# A nanobody against the helical face of a plasmid stabilization protein

A phenylalanine on a short helix is the landmark of this site on a bacterial plasmid stabilization protein. Hydrophobic residues from a strand and a second helix lie nearby, with charged and polar side chains around them.

The target sequence is: MQIYFTENFKKKFNKLPGKIQDKFEKRLDMFIKTPSHPFLKVHPLRGNLIGYRAFSVTGDYRVVYKLIDKNSAKFISIGTHAQVYE

The starting binder, a nanobody of 125 residues, is: QVQLVESGGGSVQAGGSLRLSCAASGNPSFLNVMGWFRQGPGKEREGVASILTEDGKTYYTDSVKGRFTISQDNAKNTIYLQMNSLKPEDTAMYFCAGKLSKYSRLLDASKYKYWGRGTQVTVSS

Co-folded model of the target and the binder:
């Protein structure tokens, strides 16, 4: 799975606590190897975020992404549930 | 995918200098940390130097402080390792590496996700 990061994702990622940054890298490894891994709790989004998906990093933190094709994903945002769904 | 390609390795006499380059491609702007690692014969891969790509802050293992300088050219997505006053114990395969998290263990190879194939540096007496 090839991953592309948006500027918005990078901006939000760089403001996260360091422990969350480290946990994201572990979850990124899991996502690249097995995008459907149960620990990721992958689910499609609805409403104004239809066409996007999310996976869990740790606790309340989520990644919002879109599949570009079968082998590629674009990561749009990261943050707490309130931050990414607002 | 991000790809990292090292160059600039070679053979040099003790006291000499070499400059390694690592070019990053395939969406490298998301790498917040890049670094140099080395592996000598029969040894584990060890951290040499790392740089935070956003602000340029650098970190070095003790054995290279004052002799090696890591630097970057963000316009070219390239980092460098200037190696001066080389010693035979600096002989190793040198690897370029990258990761996202800025939090911890910037010289710990196990925390780096992206790796080049390495370039050999040989320092003779």
């Amino acid at each position: 799975m090839q991953i592309y990061f948006t500027e918005n994702f990078k901006k939000k990622f760089n403001k996260l606590p360091g422990k969350i940054q480290d946990k994201f890298e572990k979850r990124l490894d899991m996502f690249i190897k097995t995008p459907s891994h149960p620990f990721l709790k992958v689910h499609p989004l609805r409403g104004n975020l239809i066409g996007y998906r999310a996976f869990s990093v740790t606790g309340d933190y989520r990644v919002v992404y879109k599949l570009i094709d079968k082998n590629s994903a674009k990561f749009i945002s990261i943050g707490t549930h309130a931050q990414v769904y607002e | 995918q991000v790809q990292l390609v090292e160059s600039g390795g070679g053979s040099v006499q003790a006291g000499g200098s070499l400059r390694l380059s690592c070019a990053a491609s395939g969406n490298p702007s998301f790498l917040n940390v890049m670094g140099w690692f080395r592996q000598g014969p029969g040894k584990e891969r060890e951290g040499v130097a790392s740089i935070l790509t956003e602000d340029g802050k650098t970190y070095y293992t003790d054995s290279v402080k004052g002799r090696f300088t890591i630097s970057q050219d963000n316009a070219k997505n390239t980092i460098y390792l200037q190696m001066n006053s080389l010693k035979p114990e600096d002989t190793a395969m040198y690897f370029c590496a990258g990761k996202l998290s800025k939090y911890s263990r910037l010289l710990d190879a196990s925390k780096y996700k992206y790796w080049g194939r390495g370039t050999q540096v040989t320092v003779s007496s």

Residues are numbered sequentially along each chain, without an antibody numbering scheme, and the phenylalanine is the target's F13. All complexes here are models, and all binding outcomes are predictions drawn from them rather than measurements. Every substitution is in the binder, and each mutant is built on and compared with the best design so far.

## CDR1 and the target's aromatic patch

S29D+K113S changes a serine in CDR1 and a lysine in CDR3. Neither has contacts that can be assigned, because the starting design has no reliable placement on the target. The calculation favors the mutant, and both substitutions are carried forward. The binder's D29 forms a salt bridge with the target's K10, while S113 lies against the target's E25 and hydrogen-bonds to it. These polar anchors may help define a pose, though their separate contributions are unknown.

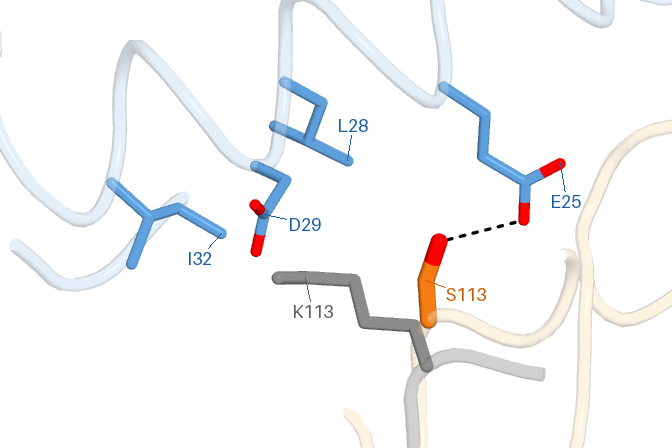
K113S near the target's E25, L28, D29 and I32, with the old side chain gray, the new one orange and target residues blue. Throughout, dashed lines are the polar contacts of just the one model drawn; only those that persist from model to model count as bonds in the text.

F30V shrinks a CDR1 phenylalanine that rests on the target's F5, F9, K10 and F13. The predicted effect is negative, and F30 stays. The mutant has no dependable pose, probably because a short, branched valine cannot reach across the patch that the ring covers.

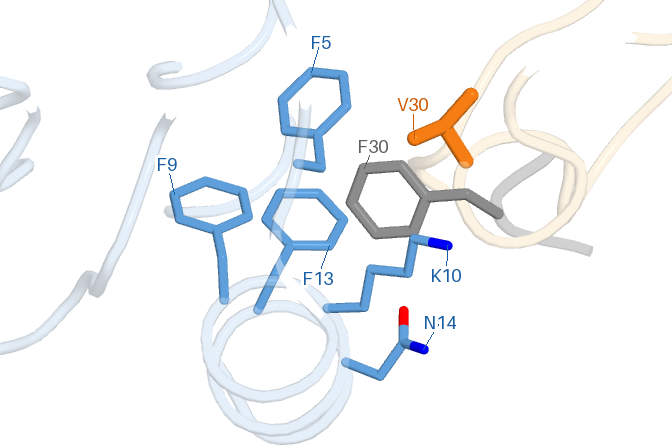
F30V laid onto the earlier design's pose, beside the target's F5, F9, K10 and F13.

## CDR3 along the target's acidic helix

S101Y replaces a serine that sits against the target's Q21 and D22, hydrogen-bonds to D22 and makes a backbone hydrogen bond to E25. The result is a large predicted loss, and the tyrosine is dropped. No clear complex emerges, which suggests that the ring is too bulky for a place so close to the helix.

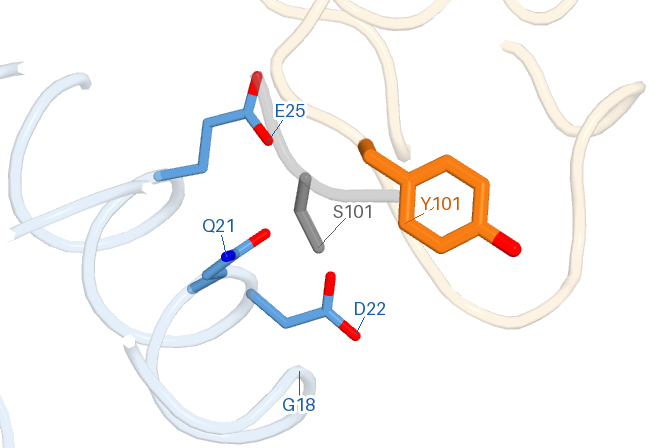
S101Y superimposed on the earlier pose, with the target's G18, Q21, D22 and E25.

F30M+K99R exchanges the phenylalanine on the aromatic patch and a lysine that only grazes the target's D22 and E25. Predicted binding is essentially unchanged, and neither substitution is kept. M30 covers the same residues as F30, so a flexible hydrophobic chain appears able to stand in for the ring. R99 gains a salt bridge with D22, but hydrogen bonds from the binder's N27 to K10 and S104 to D22 disappear, perhaps offsetting it.

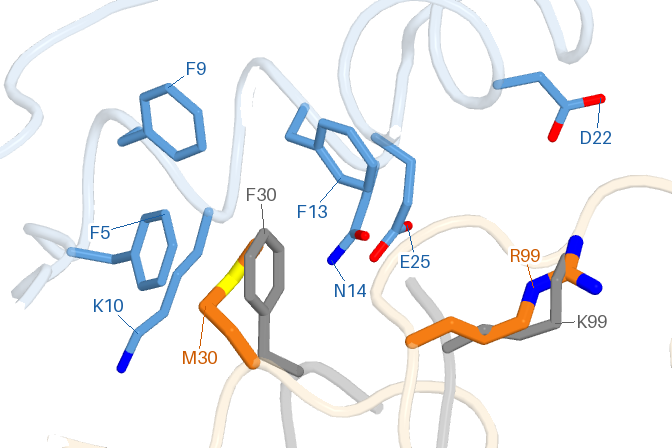
F30M+K99R with the target's F5, F9, F13, D22 and E25.

D29N+S101R neutralizes the aspartate paired with the target's K10 and lengthens the serine bonded to D22 and E25. The calculation strongly disfavors this pair, which is discarded. The binder's placement becomes uncertain. Arginine might seem suited to an acidic helix, but crowding at 101, the missing charge at 29 or both could outweigh that attraction.

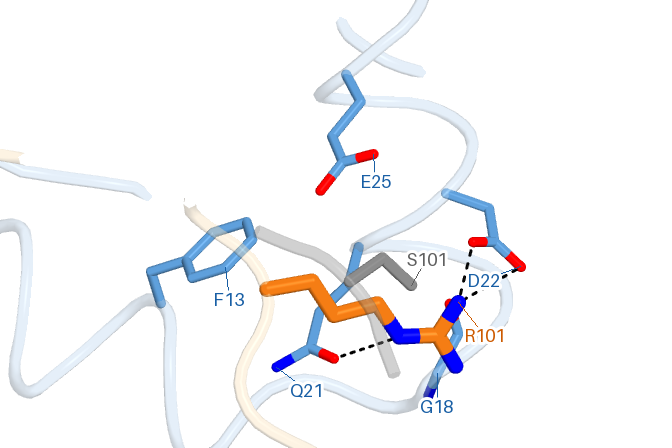
S101R near the target's F13, Q21, D22 and E25.

L100R+Y103L alters a leucine that nestles among the target's F13, F24 and E25, with a backbone hydrogen bond to E25, and a tyrosine that lies on G18. The mutant is predicted to bind much worse and is set aside. It has no settled pose. Placing a charge among phenylalanines is a plausible cause, although the change at 103 may contribute.

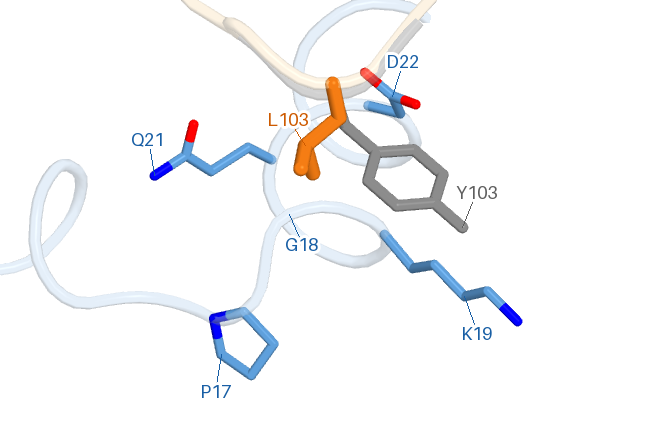
Y103L laid onto the earlier pose, near the target's P17, G18, Q21 and D22.

Y103S changes only the tyrosine over the target's G18. The modelled interface improves, and S103 joins the best design so far. The serine still touches G18 and adds a hydrogen bond to D22. The binder's K102 gains a backbone hydrogen bond to Q21, while the bonds from N27 to K10 and S104 to D22 are lost. A small side chain probably lets the loop settle against the helix with its hydroxyl near the carboxylate.

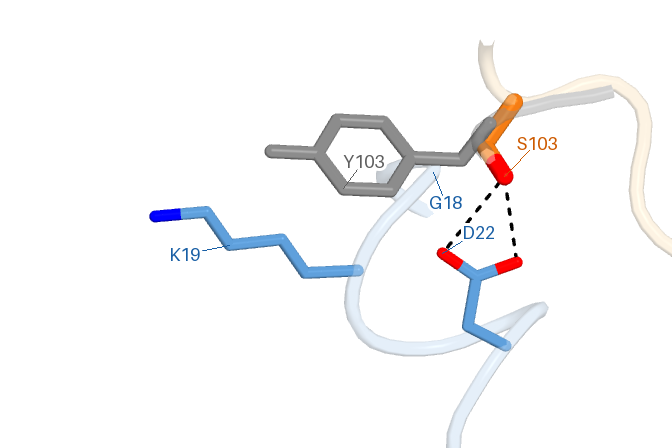
Y103S beside the target's G18, K19 and D22.

S101T+S103T adds a methyl group to each of the serines that hydrogen-bond to the target's D22. The predicted effect is strongly negative, so the serines remain. Although both hydroxyls survive, the model finds no convincing pose. At least one of these positions seems too tight, or too particular about backbone shape, for a branched side chain.

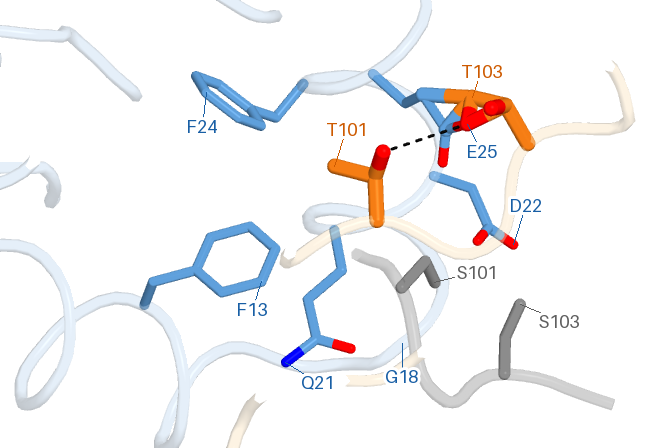
S101T+S103T with the target's G18, Q21, D22 and E25.

K99Y+S101Q replaces a lysine that brushes the target's E25 and the serine tucked against Q21 and D22. A large predicted loss follows, and both are dropped. The complex is again poorly defined. Glutamine can form hydrogen bonds but may be too long for this spot, and the effect of tyrosine at 99 cannot be separated out.

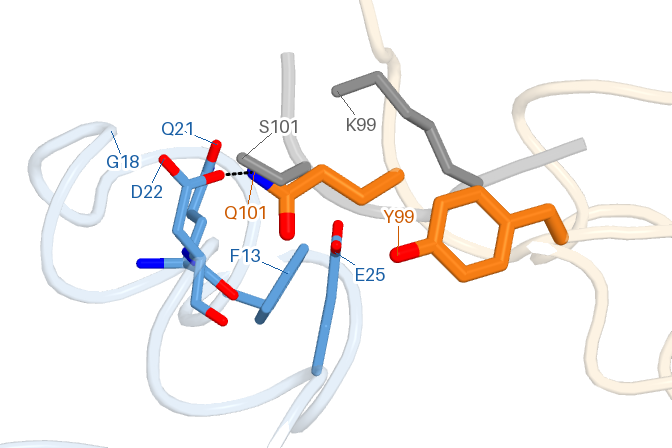
K99Y+S101Q near the target's Q21, D22 and E25.

## The hydrophobic face around the target's F5 and L28

F30M+Y114L changes the ring on the target's F5, F9, K10 and F13, together with a tyrosine in marginal contact with L28. The modelled interface deteriorates, and the pair is not kept. M30 retains the old partners and L114 just reaches I32, but the binder's L100 loses the target's F24, despite new contacts from Q1 and N27 to the target's first strand. Since M30 is tolerated alongside R99, suspicion falls on L114, which may support CDR3 less well than tyrosine.

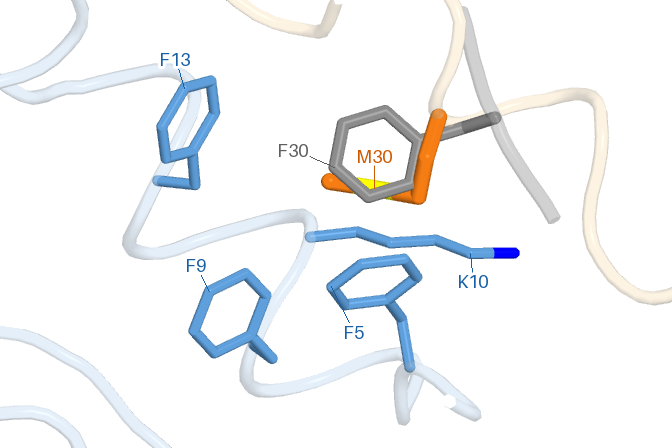
F30M against the target's F5, F9, K10 and F13.

F30M+L100Y pairs the same substitution on the aromatic patch with replacement of the leucine that touches the target's F13, F24 and E25. This mutant is predicted to bind better, and both substitutions are carried forward. Y100 lies against F5 and F13 and keeps the backbone bond to E25, while M30 moves to I3, F5 and L28. The binder's S110 gains a backbone hydrogen bond to K26, although N32 loses its bond to N14 and S101 no longer packs against D22. The new residues seem to share the surface, with the flexible methionine making room for the ring, so the credit belongs to the pair.

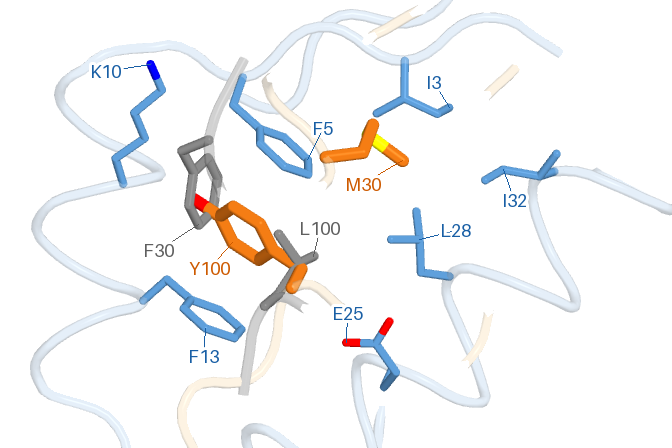
F30M+L100Y among the target's I3, F5, F13, E25 and L28.

## The polar rim

N27D+K111R alters an asparagine hydrogen-bonded to the backbone of the target's I3 and a lysine in a salt bridge with D22. The calculation disfavors the mutant, and it is discarded. D27 pairs with K10, but the pose shifts: R111 ends up near the target's positive K26, and the binder's D29 near the negative E7. M30 trades I3 and L28 for F9, and S110 loses its bond to K26. The new salt bridge apparently does not pay for the repulsions and the displaced packing.

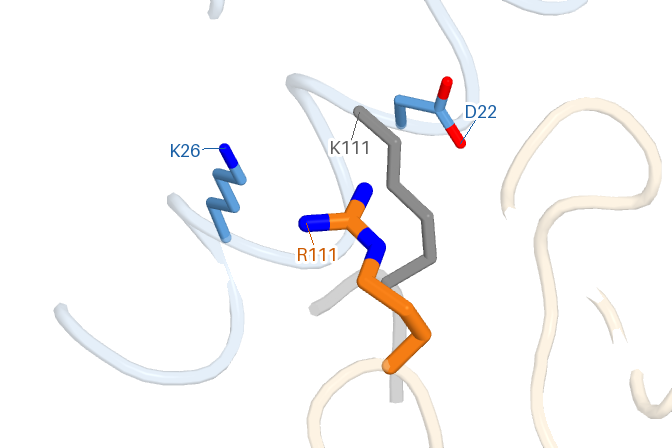
K111R with the target's D22 and K26.

K102S shortens a lysine whose only steady contact is a backbone hydrogen bond to the target's Q21. The mutant is predicted to bind far worse, so K102 stays. Serine preserves that bond, and the only contact lost is between the binder's S110 and the target's K26. This hardly explains so large an effect; the lysine's charge or length may matter in ways the contacts do not show.

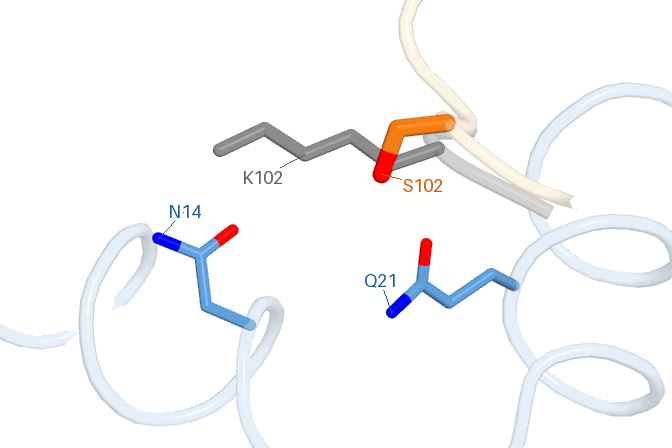
K102S beside the target's N14 and Q21.

S101D+S103T changes the serines that touch the target's Q21 and G18, respectively, and that both hydrogen-bond to D22. The predicted effect is severely negative, and neither is retained. No trustworthy pose remains. Aspartate would bring negative charge close to D22 and E25, while threonine may crowd position 103.

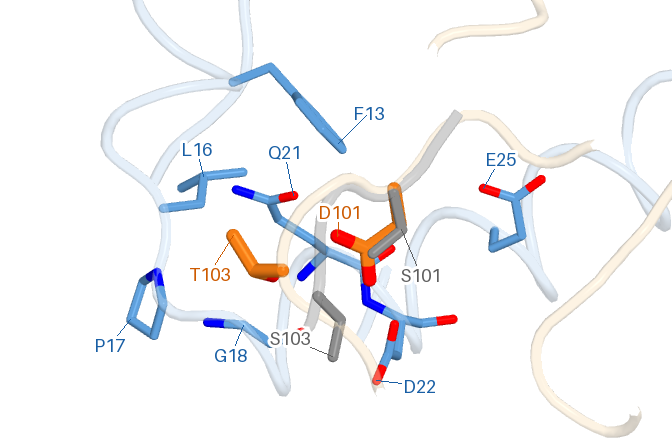
S101D+S103T laid onto the earlier pose, along the target's G18, Q21, D22 and E25.

S110N+S113D replaces the serine with a backbone bond to the target's K26 and the serine hydrogen-bonded to E25. The modelled interface deteriorates sharply, and the pair is dropped. N110 makes no lasting contact, and D113 places its negative charge beside E25. The pose shifts, taking M30 off I3 and L28 and Y100 off F5. Repulsion at the rim may thus disturb packing at the center.

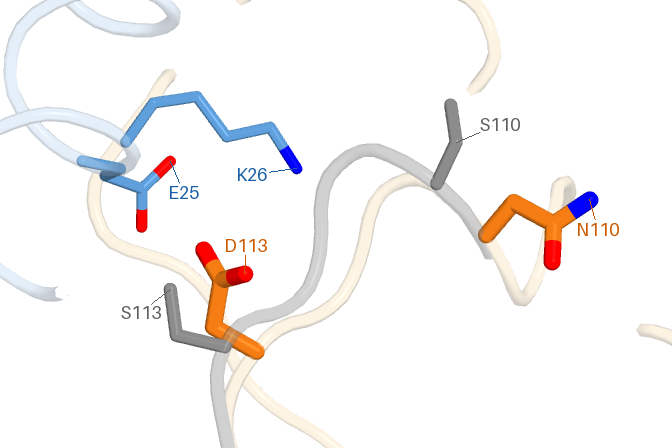
S110N+S113D with the target's E25 and K26.

S101H+S110Y puts rings in place of the serine bonded to the target's D22 and E25 and the serine bonded to K26. The calculation disfavors this by a wide margin, and both serines stay. The binder has no well-defined position. Histidine fits the pattern of too little room at 101, though Y110 could also interfere.

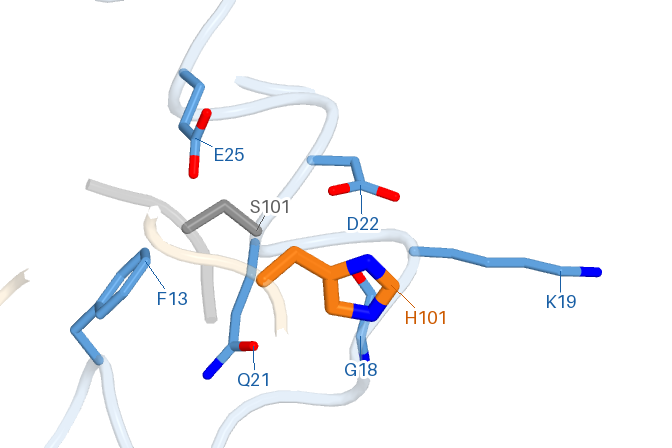
S101H near the target's G18, Q21, D22 and E25.

K102S+S113K removes the lysine whose backbone bonds to the target's Q21 and restores the starting lysine in place of the serine on E25. The predicted loss is large, and the mutant is set aside. S102 adds a hydrogen bond to Q21, and K113 leaves E25 to form a salt bridge with the target's D29. Other contacts appear at the target's F5 and N14, but M30 loses I3 and S110 loses K26. K102S is strongly disfavored alone, so it could account for the result.

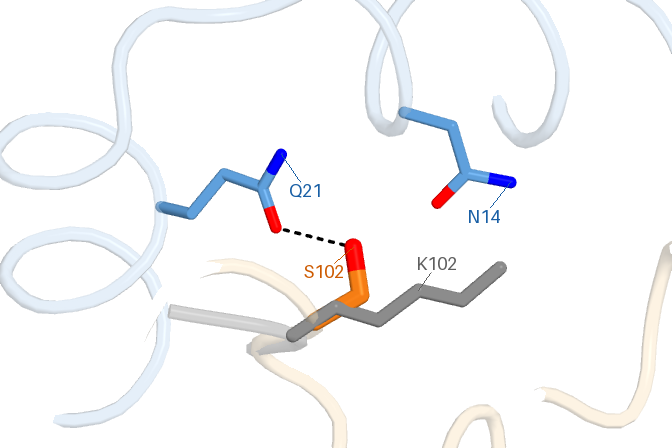
K102S next to the target's N14 and Q21.

## CDR2 and the CDR3 loop

L52Y+A109P changes a CDR2 leucine and a CDR3 alanine, neither in steady contact with the target. The result is a predicted gain, and both substitutions are carried forward. The new residues also stay clear of the target, but the binder's K102 acquires a hydrogen bond to N14. The effect is presumably indirect: proline may stiffen CDR3, or tyrosine may brace it.

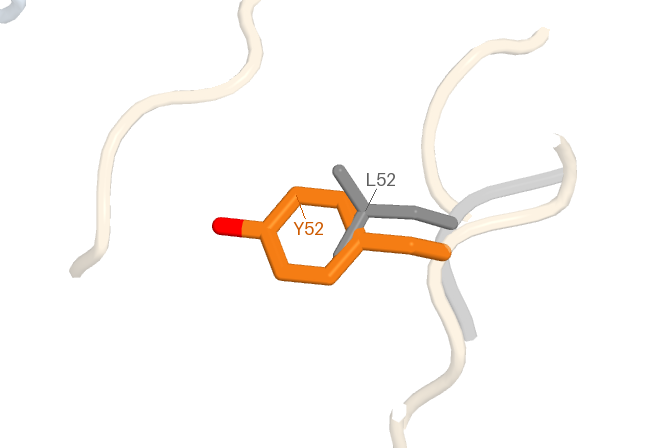
L52Y, with no target residue close enough to be drawn.

K102H+S103R replaces the lysine bonded to the target's N14 and Q21 and the serine bonded to D22. The mutant is predicted to bind much worse and is not kept. Its pose cannot be established. Histidine may lack the lysine's reach and charge, and arginine may be too long to bond with D22 from so close.

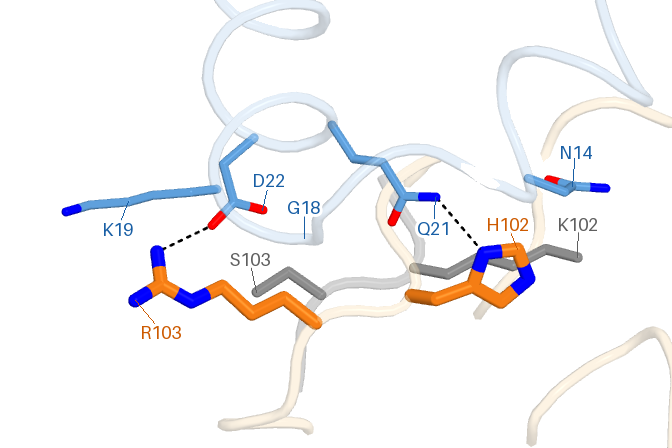
K102H+S103R near the target's N14, G18, Q21 and D22.

## What this target wants

The best design overall carries S29D+F30M+L52Y+L100Y+Y103S+A109P+K113S. It is predicted to bind far better than the starting nanobody, and its interface is modelled with confidence.

Its sequence is: QVQLVESGGGSVQAGGSLRLSCAASGNPDMLNVMGWFRQGPGKEREGVASIYTEDGKTYYTDSVKGRFTISQDNAKNTIYLQMNSLKPEDTAMYFCAGKYSKSSRLLDPSKYSYWGRGTQVTVSS

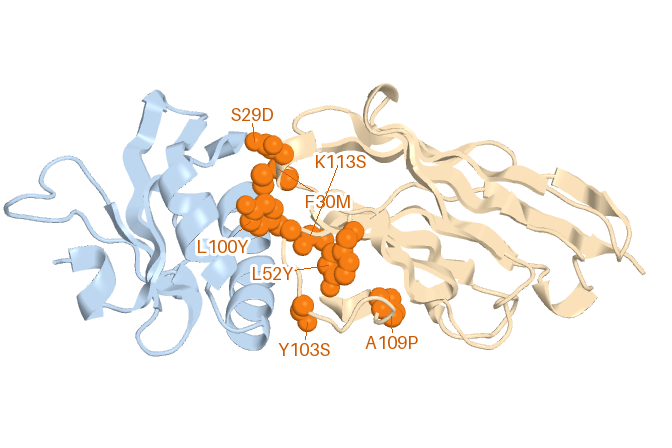
The whole final complex, with the target pale blue, the binder pale orange and side chains that differ from the start as orange spheres.

The predictions favor a hydrophobic center in which the binder's M30 and Y100 together cover the target's I3, F5, F13 and L28. Position 30 suits a nonpolar side chain with reach, and position 100 an aromatic ring when methionine is beside it. Valine at 30 is disfavored, as is the mutant with arginine at 100.

Along the acidic helix, they favor small hydroxyl side chains: S101 and S103 bond to the target's D22, and S113 to E25. Every mutant that replaces S101 fares far worse in the calculation, although only tyrosine is tested alone. Position 102 prefers lysine, which bonds to N14 and, through its backbone, to Q21. At the edges, the binder's D29 pairs with K10, Q1 and N27 bond to the backbone of I3, S110 bonds to K26, and K111 rests on D22. Y52 and P109 are favored as a pair without touching the target.

The models argue against bulk at 101, shortening K102, and placing like charges near the target's E7, E25 or K26. An added salt bridge is no assurance of better predicted binding, particularly when it comes at the expense of the hydrophobic packing.